# Nanobody mutations against a two-helix face of a GTP-binding protein

The target was a GTP-binding protein from Pseudomonadota, possibly a single domain of it. The binder was a 112-residue nanobody.

Target sequence: MIEKHDLHHEFPEHYDRIHELKISNSHFAHLFEEYHSVNREILRIEEGVENTTDEYLEELKKKRLLLKDKLYGIITNT

Starting nanobody sequence: EVQLVESGGGLVQAGGSLRLSCVASGISISENIMAWYRQPPGNERDWVATIFLGSTSYADSVKGRFTVSRDNAKNTLYLQMNSLEPEDTATYYCWDLNNGIWGQGTLVTVSS

Backbone model:
């Protein structure tokens, strides 16, 4: 099933560009993997599988947003 | 002017330690995603470690040997490298994700 905040579904108009970048740009590939790793951690906490402080969860959400914005900048050449 | 300036590189024997510094100017790094990358001779730039607020993460190849930290008062990012191996030989770069900037790099050479 599609994960909440999956990057392909956050930017569906860029699907082919994302695929190309994951193959051709190792820096982008790492950031993409880091985004998904952070997102999976957030989802586990929200689903009650893992426990943490509210402060740490908010820090993770900030990290996810910053990674998403950086990935978007690379996707759009900005 | 926004700059990241790395220092602390040099020649070290295998098993030794080094601490790299990255001094930021023109920006504050306390709220930024900061990272260390390295570029071995003849290879692409590889991720080493990331720090953001209270969280850190490491590449598998350096876990347990390297520690990323920062001193917000000095606006400085650090990489403590212990148990160095010849495979750690590379130019090490500091990177600020928020501003999209890299430092110029500092060379680490680990001899056997």
């Amino acid at each position: 099933m599609i994960e909440k905040h999956d990057l392909h579904h956050e930017f569906p108009e860029h699907y082919d560009r994302i695929h190309e970048l994951k193959i051709s740009n190792s820096h982008f590939a790492h950031l993409f993997e880091e985004y998904h790793s952070v997102n999976r951690e957030i989802l586990r906490i929200e689903e009650g599988v893992e426990n943490t402080t509210d402060e740490y969860l908010e820090e993770l959400k900030k990290k996810r947003l910053l990674l998403k914005d950086k990935l978007y900048g690379i996707i759009t050449n900005t | 002017e926004v700059q990241l300036v790395e220092s602390g590189g040099g020649l070290v024997q295998a098993g030794g330690s080094l601490r790299l510094s990255c001094v930021a100017s023109g920006i504050s790094i306390s709220e930024n995603i900061m990272a260390w990358y390295r570029q071995p001779p003849g290879n692409e730039r590889d991720w080493v470690a990331t720090i953001f607020l209270g969280s850190t993460s490491y590449a598998d190849s350096v876990k347990g040997r390297f520690t990323v930290s920062r001193d917000n008062a000095k606006n400085t990012l650090y990489l403590q490298m212990n148990s160095l191996e010849p495979e750690d030989t590379a130019t090490y770069y500091c990177w600020d994700l928020n501003n999209g900037i890299w430092g110029q790099g500092t060379l680490v050479t680990v001899s056997s």

Every structure and every effect on binding reported here is a plausible guess from a structure prediction model; nothing was measured.

## The site

The starting nanobody was modelled against two helical stretches of the target. On the first, it met S26, H27, H30 and L31; on the second, E59, K62, K63, L66, L67 and K70. The surface is mixed: leucines offer greasy patches, while lysines, histidines and a glutamate surround them with polar and charged groups.

Binder CDR1 placed I33 against K63, L66 and L67. In CDR2, F52 lay on K62, K63 and L66, and L53 on E59. In CDR3, W95 covered H27, L31 and K70, L97 covered L66 and K70, and N98 rested on L66. Framework residues also took part: Y37 hydrogen-bonded to H27, E44 hydrogen-bonded to S26, W47 contacted H30 and W102 contacted H27. This nanobody was the first running best.

## Step 1: I33T + F52V + L97F

Mutations I33T in CDR1, F52V in CDR2 and L97F in CDR3 were predicted to impair binding severely, so the starting design stayed the running best. All three binder residues had been touching the second helical stretch, with L66 common to them. The variant could not be placed with confidence, so its new contacts are unknown. T33 and V52 are smaller than the residues they replaced, and probably offered less greasy surface to L66.

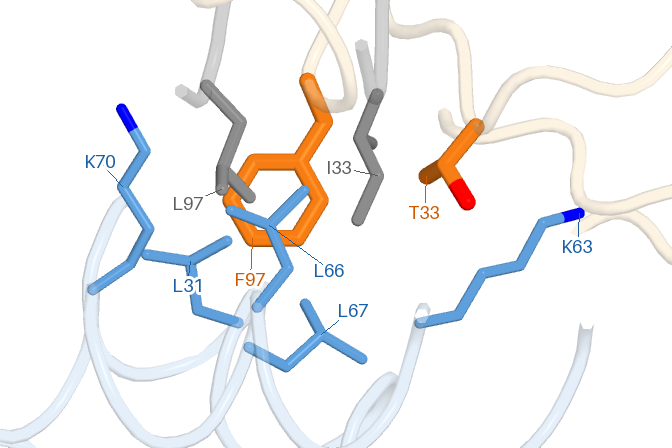
Close-up of I33T and L97F, with old side chains gray, new ones orange, and target residues L31, K63, L66, L67 and K70 blue. These views use one predicted model apiece and draw its polar contacts as dashes; only those that persist from model to model count as bonds in the text.

## Step 2: I33L + N98D + G100H

With I33L in CDR1 and N98D and G100H in CDR3, predicted binding was greatly reduced, and the running best did not change. I33 had lain on K63, L66 and L67, N98 on L66, and G100 had only grazed K70. The model gave no dependable placement for the variant. Leucine is as greasy as isoleucine, and an acid at 98 has lysines nearby, so neither is an obvious fault. The added bulk of H100 may have been harder to fit, but the set does not separate the three.

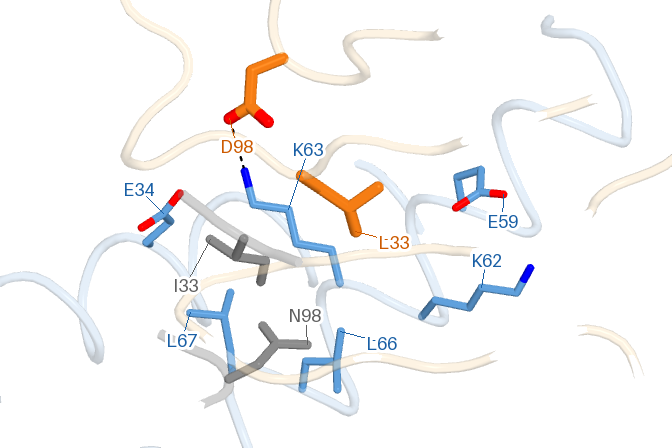
Close-up of I33L and N98D, with target residues E34, E59, K62, K63, L66 and L67 drawn.

## Step 3: L97I + N98W

Two neighboring CDR3 mutations, L97I and N98W, came out far behind in the prediction; the running best was kept. L97 had covered L66 and K70, and N98 had sat on L66. Neither new side chain could be located reliably. L97I keeps the size and greasiness of the original, whereas N98W swaps a small polar group for a large aromatic one. That jump in size is a likely source of trouble, though the pair was not split.

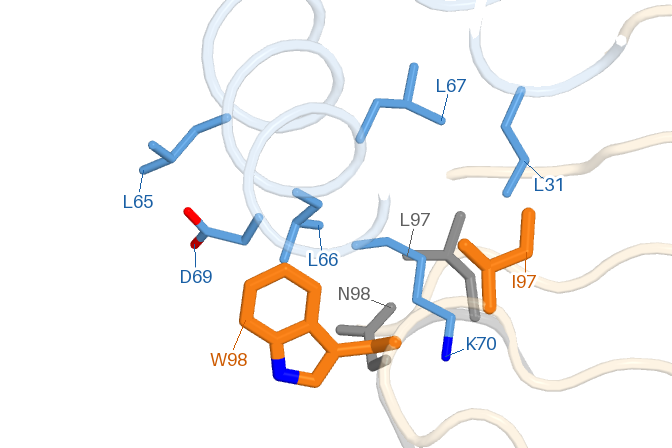
Close-up of N98W and L97I, the variant laid onto the earlier design's pose, with target residues L31, L65, L66, L67, D69 and K70 drawn.

## Step 4: E31R + L53V + G100D

Together, E31R in CDR1, L53V in CDR2 and G100D in CDR3 were predicted to impair binding, and the running best stood. Here the interface could still be read. R31 formed a salt bridge with E59, D100 formed one with K70, and the backbone of binder R45 hydrogen-bonded to S26. Against these gains, V53 made only light contact with Y56 and E59, and F52 lost K62 and L66. The new charge pairs probably did not repay the lost greasy contact.

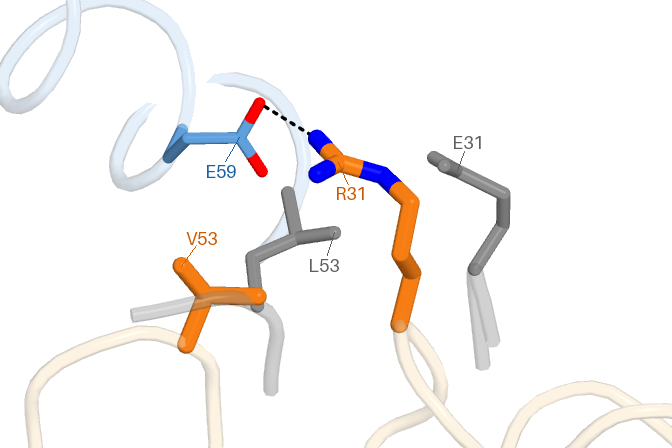
Close-up of L53V and E31R, with target residue E59 drawn.

## Step 5: F52L + N98Q

F52L in CDR2 and N98Q in CDR3 were predicted to be strongly damaging, leaving the running best in place. Before the change, F52 lay across K62, K63 and L66, while N98 touched L66. No trustworthy arrangement emerged for the variant. Q98 keeps the amide of asparagine on a longer side chain, and L52 stays greasy but has no ring. Losing the broad aromatic face beside the lysines and L66 is one plausible reason.

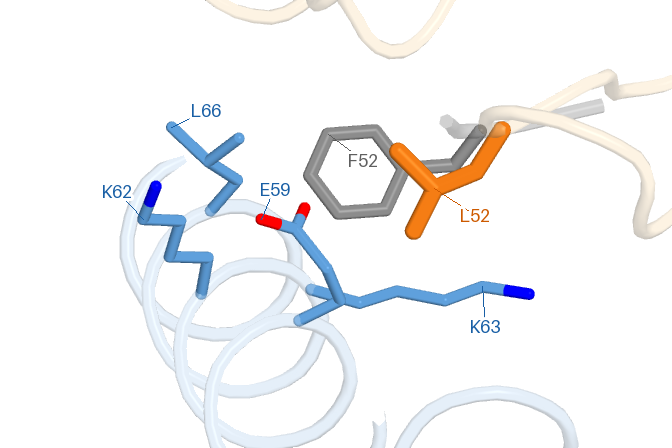
Close-up of F52L, with target residues E59, K62, K63 and L66 drawn.

## Step 6: G54D + S57P

For G54D and S57P, both in CDR2, predicted affinity was much lower, and the running best remained. Neither original residue did much at the interface: G54 brushed E59 and S57 brushed E34. The variant's pose was too uncertain to interpret. D54 would bring a negative charge toward the negative E59, which probably did not help. Proline also stiffens a chain, so either mutation could have contributed.

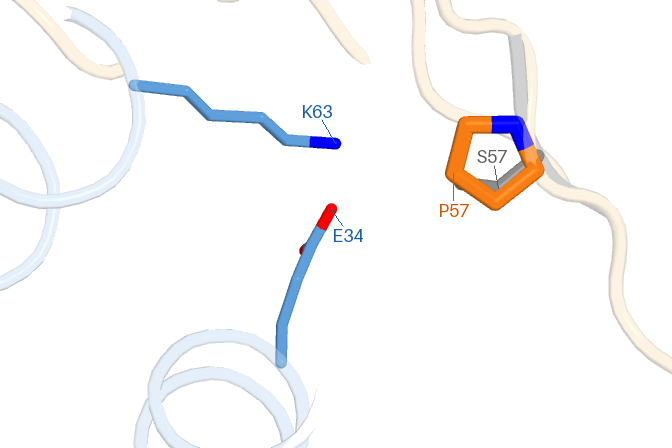
Close-up of S57P, the variant laid onto the earlier design's pose, with target residues E34 and K63 drawn.

## Step 7: E31L + F52E

The pair E31L in CDR1 and F52E in CDR2 fell far behind in the prediction, so the running best was retained. E31 had touched L66 only lightly, whereas F52 had made broad contact with K62, K63 and L66. The variant's contacts could not be established. E52 could in principle attract the lysines, but a charged side chain is a poor substitute for a ring against L66, which may explain part of the loss.

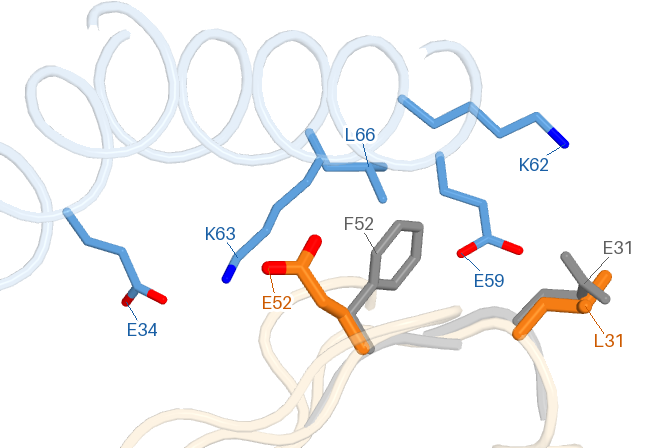
Close-up of F52E and E31L, the variant laid onto the earlier design's pose, with target residues E34, E59, K62, K63 and L66 drawn.

## Step 8: E31W + F52E + L53K

E31W in CDR1, with F52E and L53K in CDR2, left predicted binding drastically reduced and the running best as it was. F52 had covered K62, K63 and L66, and L53 had leaned on E59. Once more, the model was unsure where the binder sat. K53 has the right charge for E59, but the set replaced two adjacent greasy residues with charged ones. That loss of greasy surface probably mattered more than any new attraction.

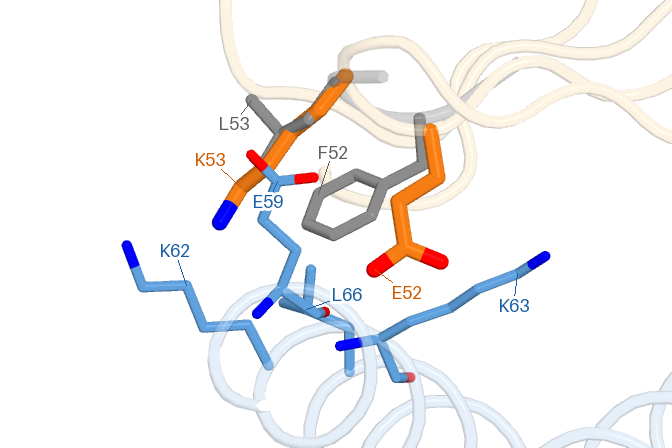
Close-up of F52E and L53K, the variant laid onto the earlier design's pose, with target residues E59, K62, K63 and L66 drawn.

## Step 9: S55R + N98D

S55R in CDR2 and N98D in CDR3 were predicted to improve binding, and this variant became the running best. S55 had only skimmed Y56 and K63. R55 formed a salt bridge with E41, hydrogen-bonded to S37 and lay on V38. D98 kept the contact with L66 and added a salt bridge to K63.

The binder also shifted. T50 gained a hydrogen bond to H30, and the backbone of E31 gained one to K63, although its side chain now sat near the like-charged E59. I33 lost L66, F52 lost K62 and E44 lost its hydrogen bond to S26. The two new opposite-charge pairs probably outweighed these losses, but their separate shares are unknown.

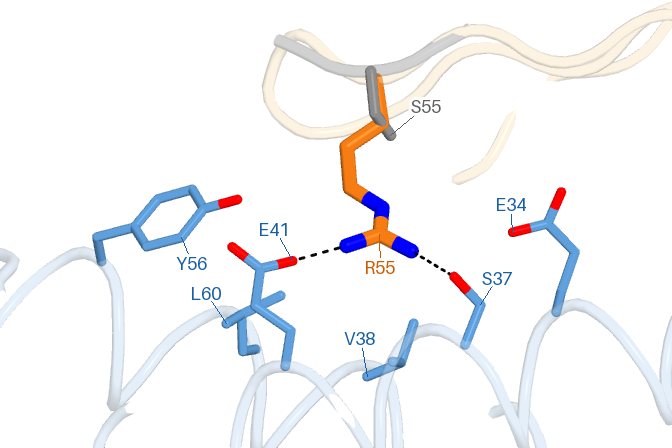
Close-up of S55R, the old binder laid onto the new pose, with target residues E34, S37, V38, E41, Y56 and L60 drawn.

## Step 10: R55Q + D98G

Mutations R55Q in CDR2 and D98G in CDR3 were predicted to be severely damaging, and the step 9 design stayed the running best. R55 had paired with E41 and also held S37 and V38; D98 had paired with K63 and touched L66. The modelled pose was no longer reliable. Glutamine is polar but uncharged, and glycine has no side chain, so neither salt bridge could survive. That is the likeliest explanation, without showing which loss weighed more.

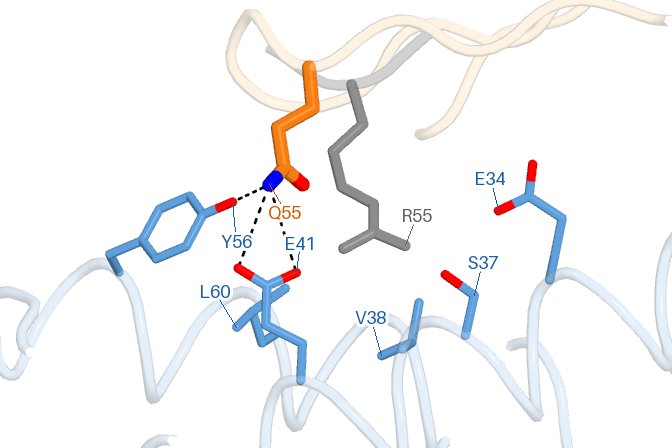
Close-up of R55Q, with target residues E34, S37, V38, E41, Y56 and L60 drawn.

## Step 11: I33L + T50L

I33L in CDR1 and T50L in CDR2 came out behind in the prediction, and the running best was unchanged. L33 kept the contacts of I33 with K63 and L67. L50 lost the hydrogen bond from T50 to H30 and lay against H30 and E34 instead. Elsewhere, R55 gained a salt bridge with E34, L97 reached L67 and D98 made broader contact with K63. Exchanging a polar side chain for a greasy one beside H30 and E34 probably cost more than these gains returned.

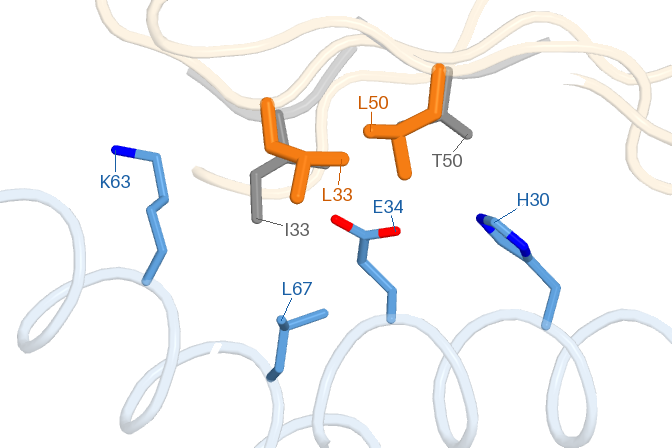
Close-up of I33L and T50L, with target residues H30, E34, K63 and L67 drawn.

## Step 12: L53R + S57N + L97A

With L53R and S57N in CDR2 and L97A in CDR3, predicted affinity was far lower; the running best held. In that design L53 lay on Y56, E59 and L60, S57 hydrogen-bonded to E34, and L97 covered L66 and K70. None of the replacements could be positioned confidently. Alanine is much smaller than leucine, so A97 probably left L66 poorly covered, but the other two mutations may have contributed.

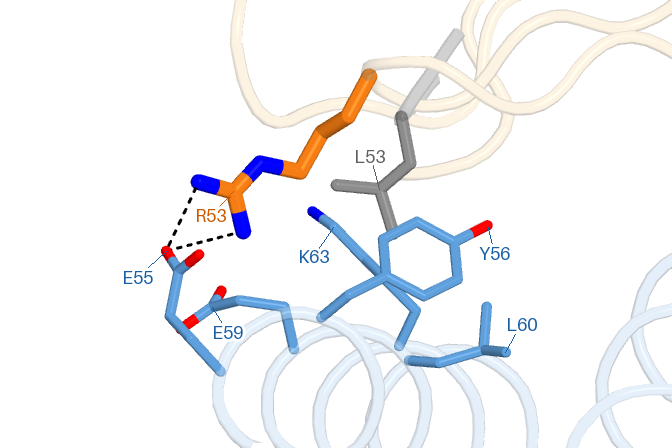
Close-up of L53R, with target residues E55, Y56, E59, L60 and K63 drawn.

## Step 13: I33V + T50S

I33V in CDR1 and T50S in CDR2 were predicted to impair binding heavily, and the running best was not replaced. I33 had lain on K63 and L67, and T50 had hydrogen-bonded to H30. Both mutations are conservative: valine is slightly smaller but still greasy, and serine keeps the hydroxyl. The binder nevertheless lost its confident placement. The known contacts do not explain so large a drop.

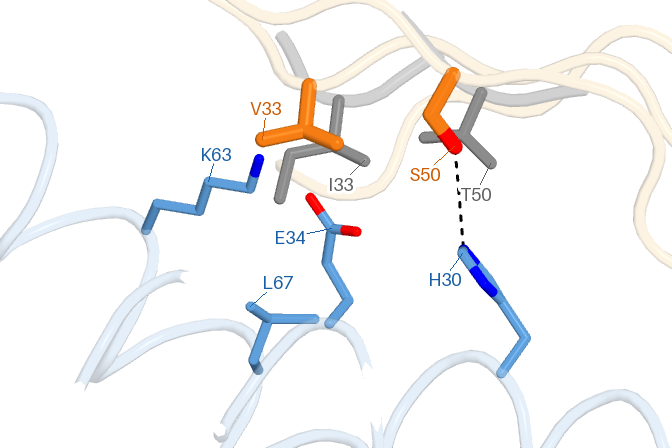
Close-up of I33V and T50S, with target residues H30, E34, K63 and L67 drawn.

## Step 14: E31D + G54R + T56I

E31D in CDR1, with G54R and T56I in CDR2, was predicted to be advantageous, and this variant became the running best. D31 kept the backbone hydrogen bond to K63, while the close approach of like charges at E59 disappeared. G54 had made no steady contact; R54 lay on Y56 and its backbone hydrogen-bonded there. Position 56 touched nothing steadily before or after.

Nearby, F52 gained E34, and R55 added S37 and a salt bridge with E34. Less repulsion at E59 and more attraction at E34 fit the gain, though the three mutations were not separated.

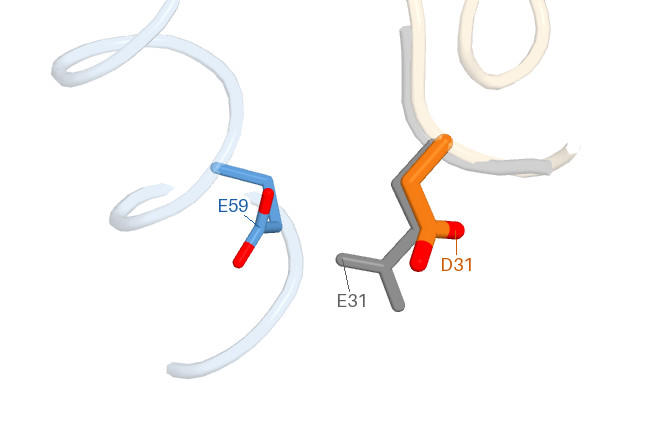
Close-up of E31D, with target residue E59 drawn.

## Step 15: T50S + F52W

T50S and F52W, both in CDR2, reduced predicted binding, and the step 14 design remained the running best. S50 preserved the hydrogen bond to H30. W52 kept the contacts of F52 with E34, V38 and K63, reached L60 and hydrogen-bonded to E34. The one recorded loss was the backbone hydrogen bond from R54 to Y56. That may have contributed, but the contacts alone do not account for the result.

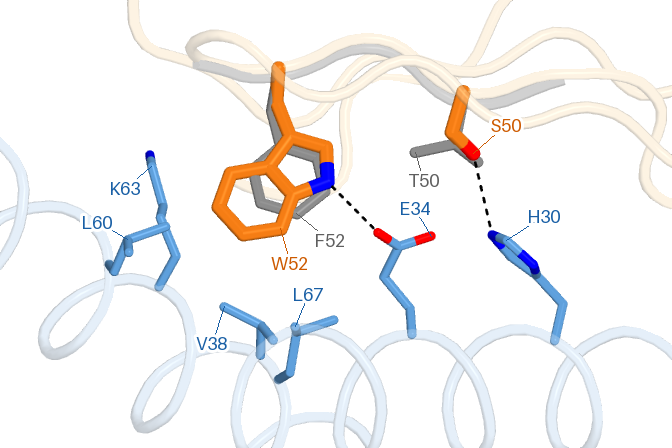
Close-up of F52W and T50S, with target residues H30, E34, V38, L60, K63 and L67 drawn.

## Step 16: L53D + R55K + G100T

The set L53D and R55K in CDR2 plus G100T in CDR3 was predicted to be highly damaging, so the running best was kept. L53 had rested on Y56, E59 and L60, R55 had paired with E34 and E41, and G100 had just reached K70. The new arrangement was unresolved. K55 retains the positive charge, but D53 would put a negative charge near E59, a likely source of repulsion.

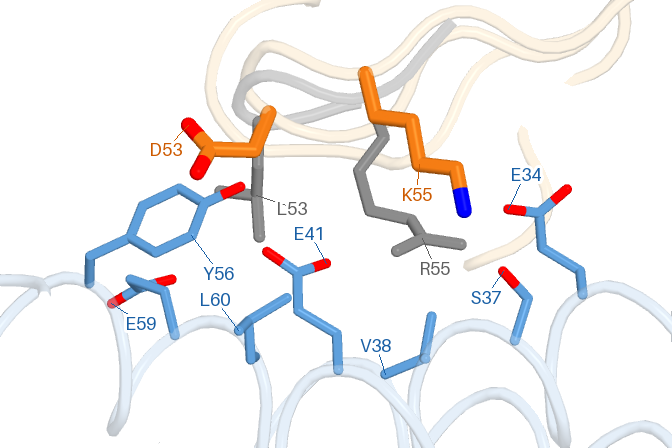
Close-up of R55K and L53D, the variant laid onto the earlier design's pose, with target residues E34, S37, V38, E41, Y56, E59 and L60 drawn.

## Step 17: I33T + R55V + L97A

Predicted binding was sharply reduced by I33T in CDR1, R55V in CDR2 and L97A in CDR3 together, and the running best stayed put. I33 had contacted K63 and L67, R55 had bridged E34 and E41, and L97 had covered L66 and K70. The variant had no settled pose. V55 cannot replace the positive charge facing two glutamates, which probably contributed alongside the smaller side chains at 33 and 97.

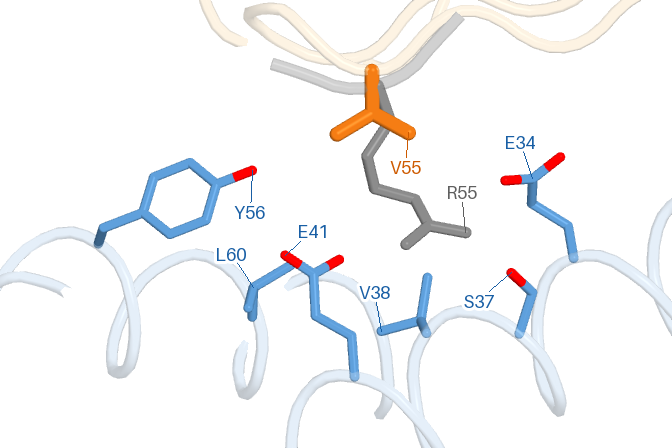
Close-up of R55V, the variant laid onto the earlier design's pose, with target residues E34, S37, V38, E41, Y56 and L60 drawn.

## Step 18: F52L + R55K + L97K

F52L and R55K in CDR2, joined by L97K in CDR3, came out far behind in the prediction, with no change to the running best. F52 had lain on E34, V38 and K63, and R55 had paired with E34 and E41. L97 had covered L66 and K70, with its backbone hydrogen-bonded to K70. Confidence in the pose was lost. K97 would bring a positive charge close to K70, so repulsion there is one plausible cause.

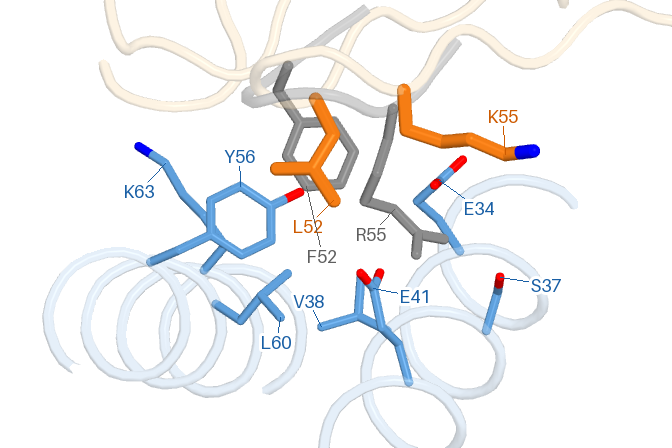
Close-up of R55K and F52L, the variant laid onto the earlier design's pose, with target residues E34, S37, V38, E41, Y56, L60 and K63 drawn.

## Step 19: F52Y + L53V

The adjacent CDR2 mutations F52Y and L53V were predicted to impair binding greatly, and the running best stood. F52 had contacted E34, V38 and K63; L53 had covered Y56, E59 and L60. The model could not settle on a pose. Y52 keeps the ring and adds a hydroxyl, while V53 is smaller than leucine and probably covered less of its patch. Which mutation did more harm is unknown.

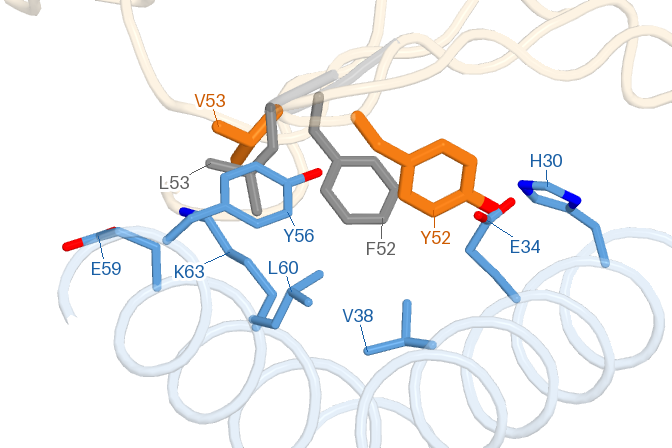
Close-up of F52Y and L53V, the variant laid onto the earlier design's pose, with target residues H30, E34, V38, Y56, E59, L60 and K63 drawn.

## The best design

The step 14 variant was the overall best, with predicted binding far better than that of the starting nanobody. It carried E31D, G54R, S55R, T56I and N98D.

Final nanobody sequence: EVQLVESGGGLVQAGGSLRLSCVASGISISDNIMAWYRQPPGNERDWVATIFLRRISYADSVKGRFTVSRDNAKNTLYLQMNSLEPEDTATYYCWDLDNGIWGQGTLVTVSS

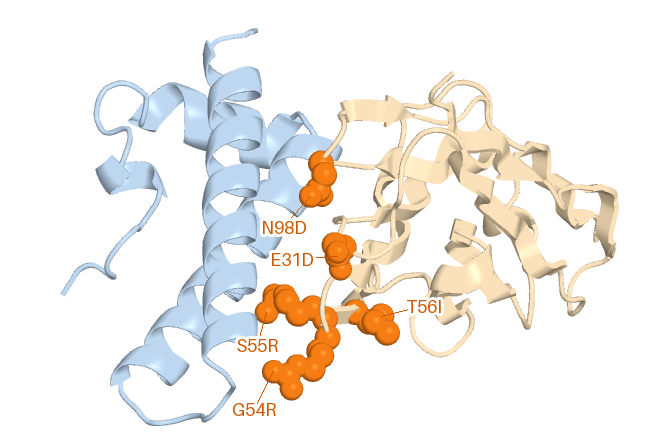
The whole final complex, with the target pale blue, the binder pale orange and the side chains that differ from the start shown as orange spheres.

## What this target wants from a binder

The predictions favor a greasy core ringed by well-placed charges. In the binder, I33, F52, L53 and L97 form much of that core, against K63, L67, V38, Y56, L60 and L66 of the target. No replacement tried at these four positions came out ahead, whether smaller, charged or closely similar. Every one was tested in company, however, so the evidence favors keeping them without proving that each is essential.

Around the core, charge should oppose charge. An arginine at binder position 55 suits target residues E34 and E41, and glutamine, lysine and valine there all appeared in losing sets. An aspartate at 98 suits K63, but it also appeared in a losing set, so its surroundings matter. R54 adds contact with Y56, and D31 avoids the crowding of like charges that E31 came to have with E59. T50 offers a hydrogen bond to H30, and a greasy leucine there was not favored.

Framework residues Y37 and W47, which meet H27 and H30, and W95 in CDR3, which covers H27 and L31, were never varied. Their contacts make them reasonable to keep.

The predictions advise against acids at 52, 53 or 54, lysine at 97 beside K70, and side chains added at G100. These cautions also come from combined mutations, and remain expectations until binding is measured.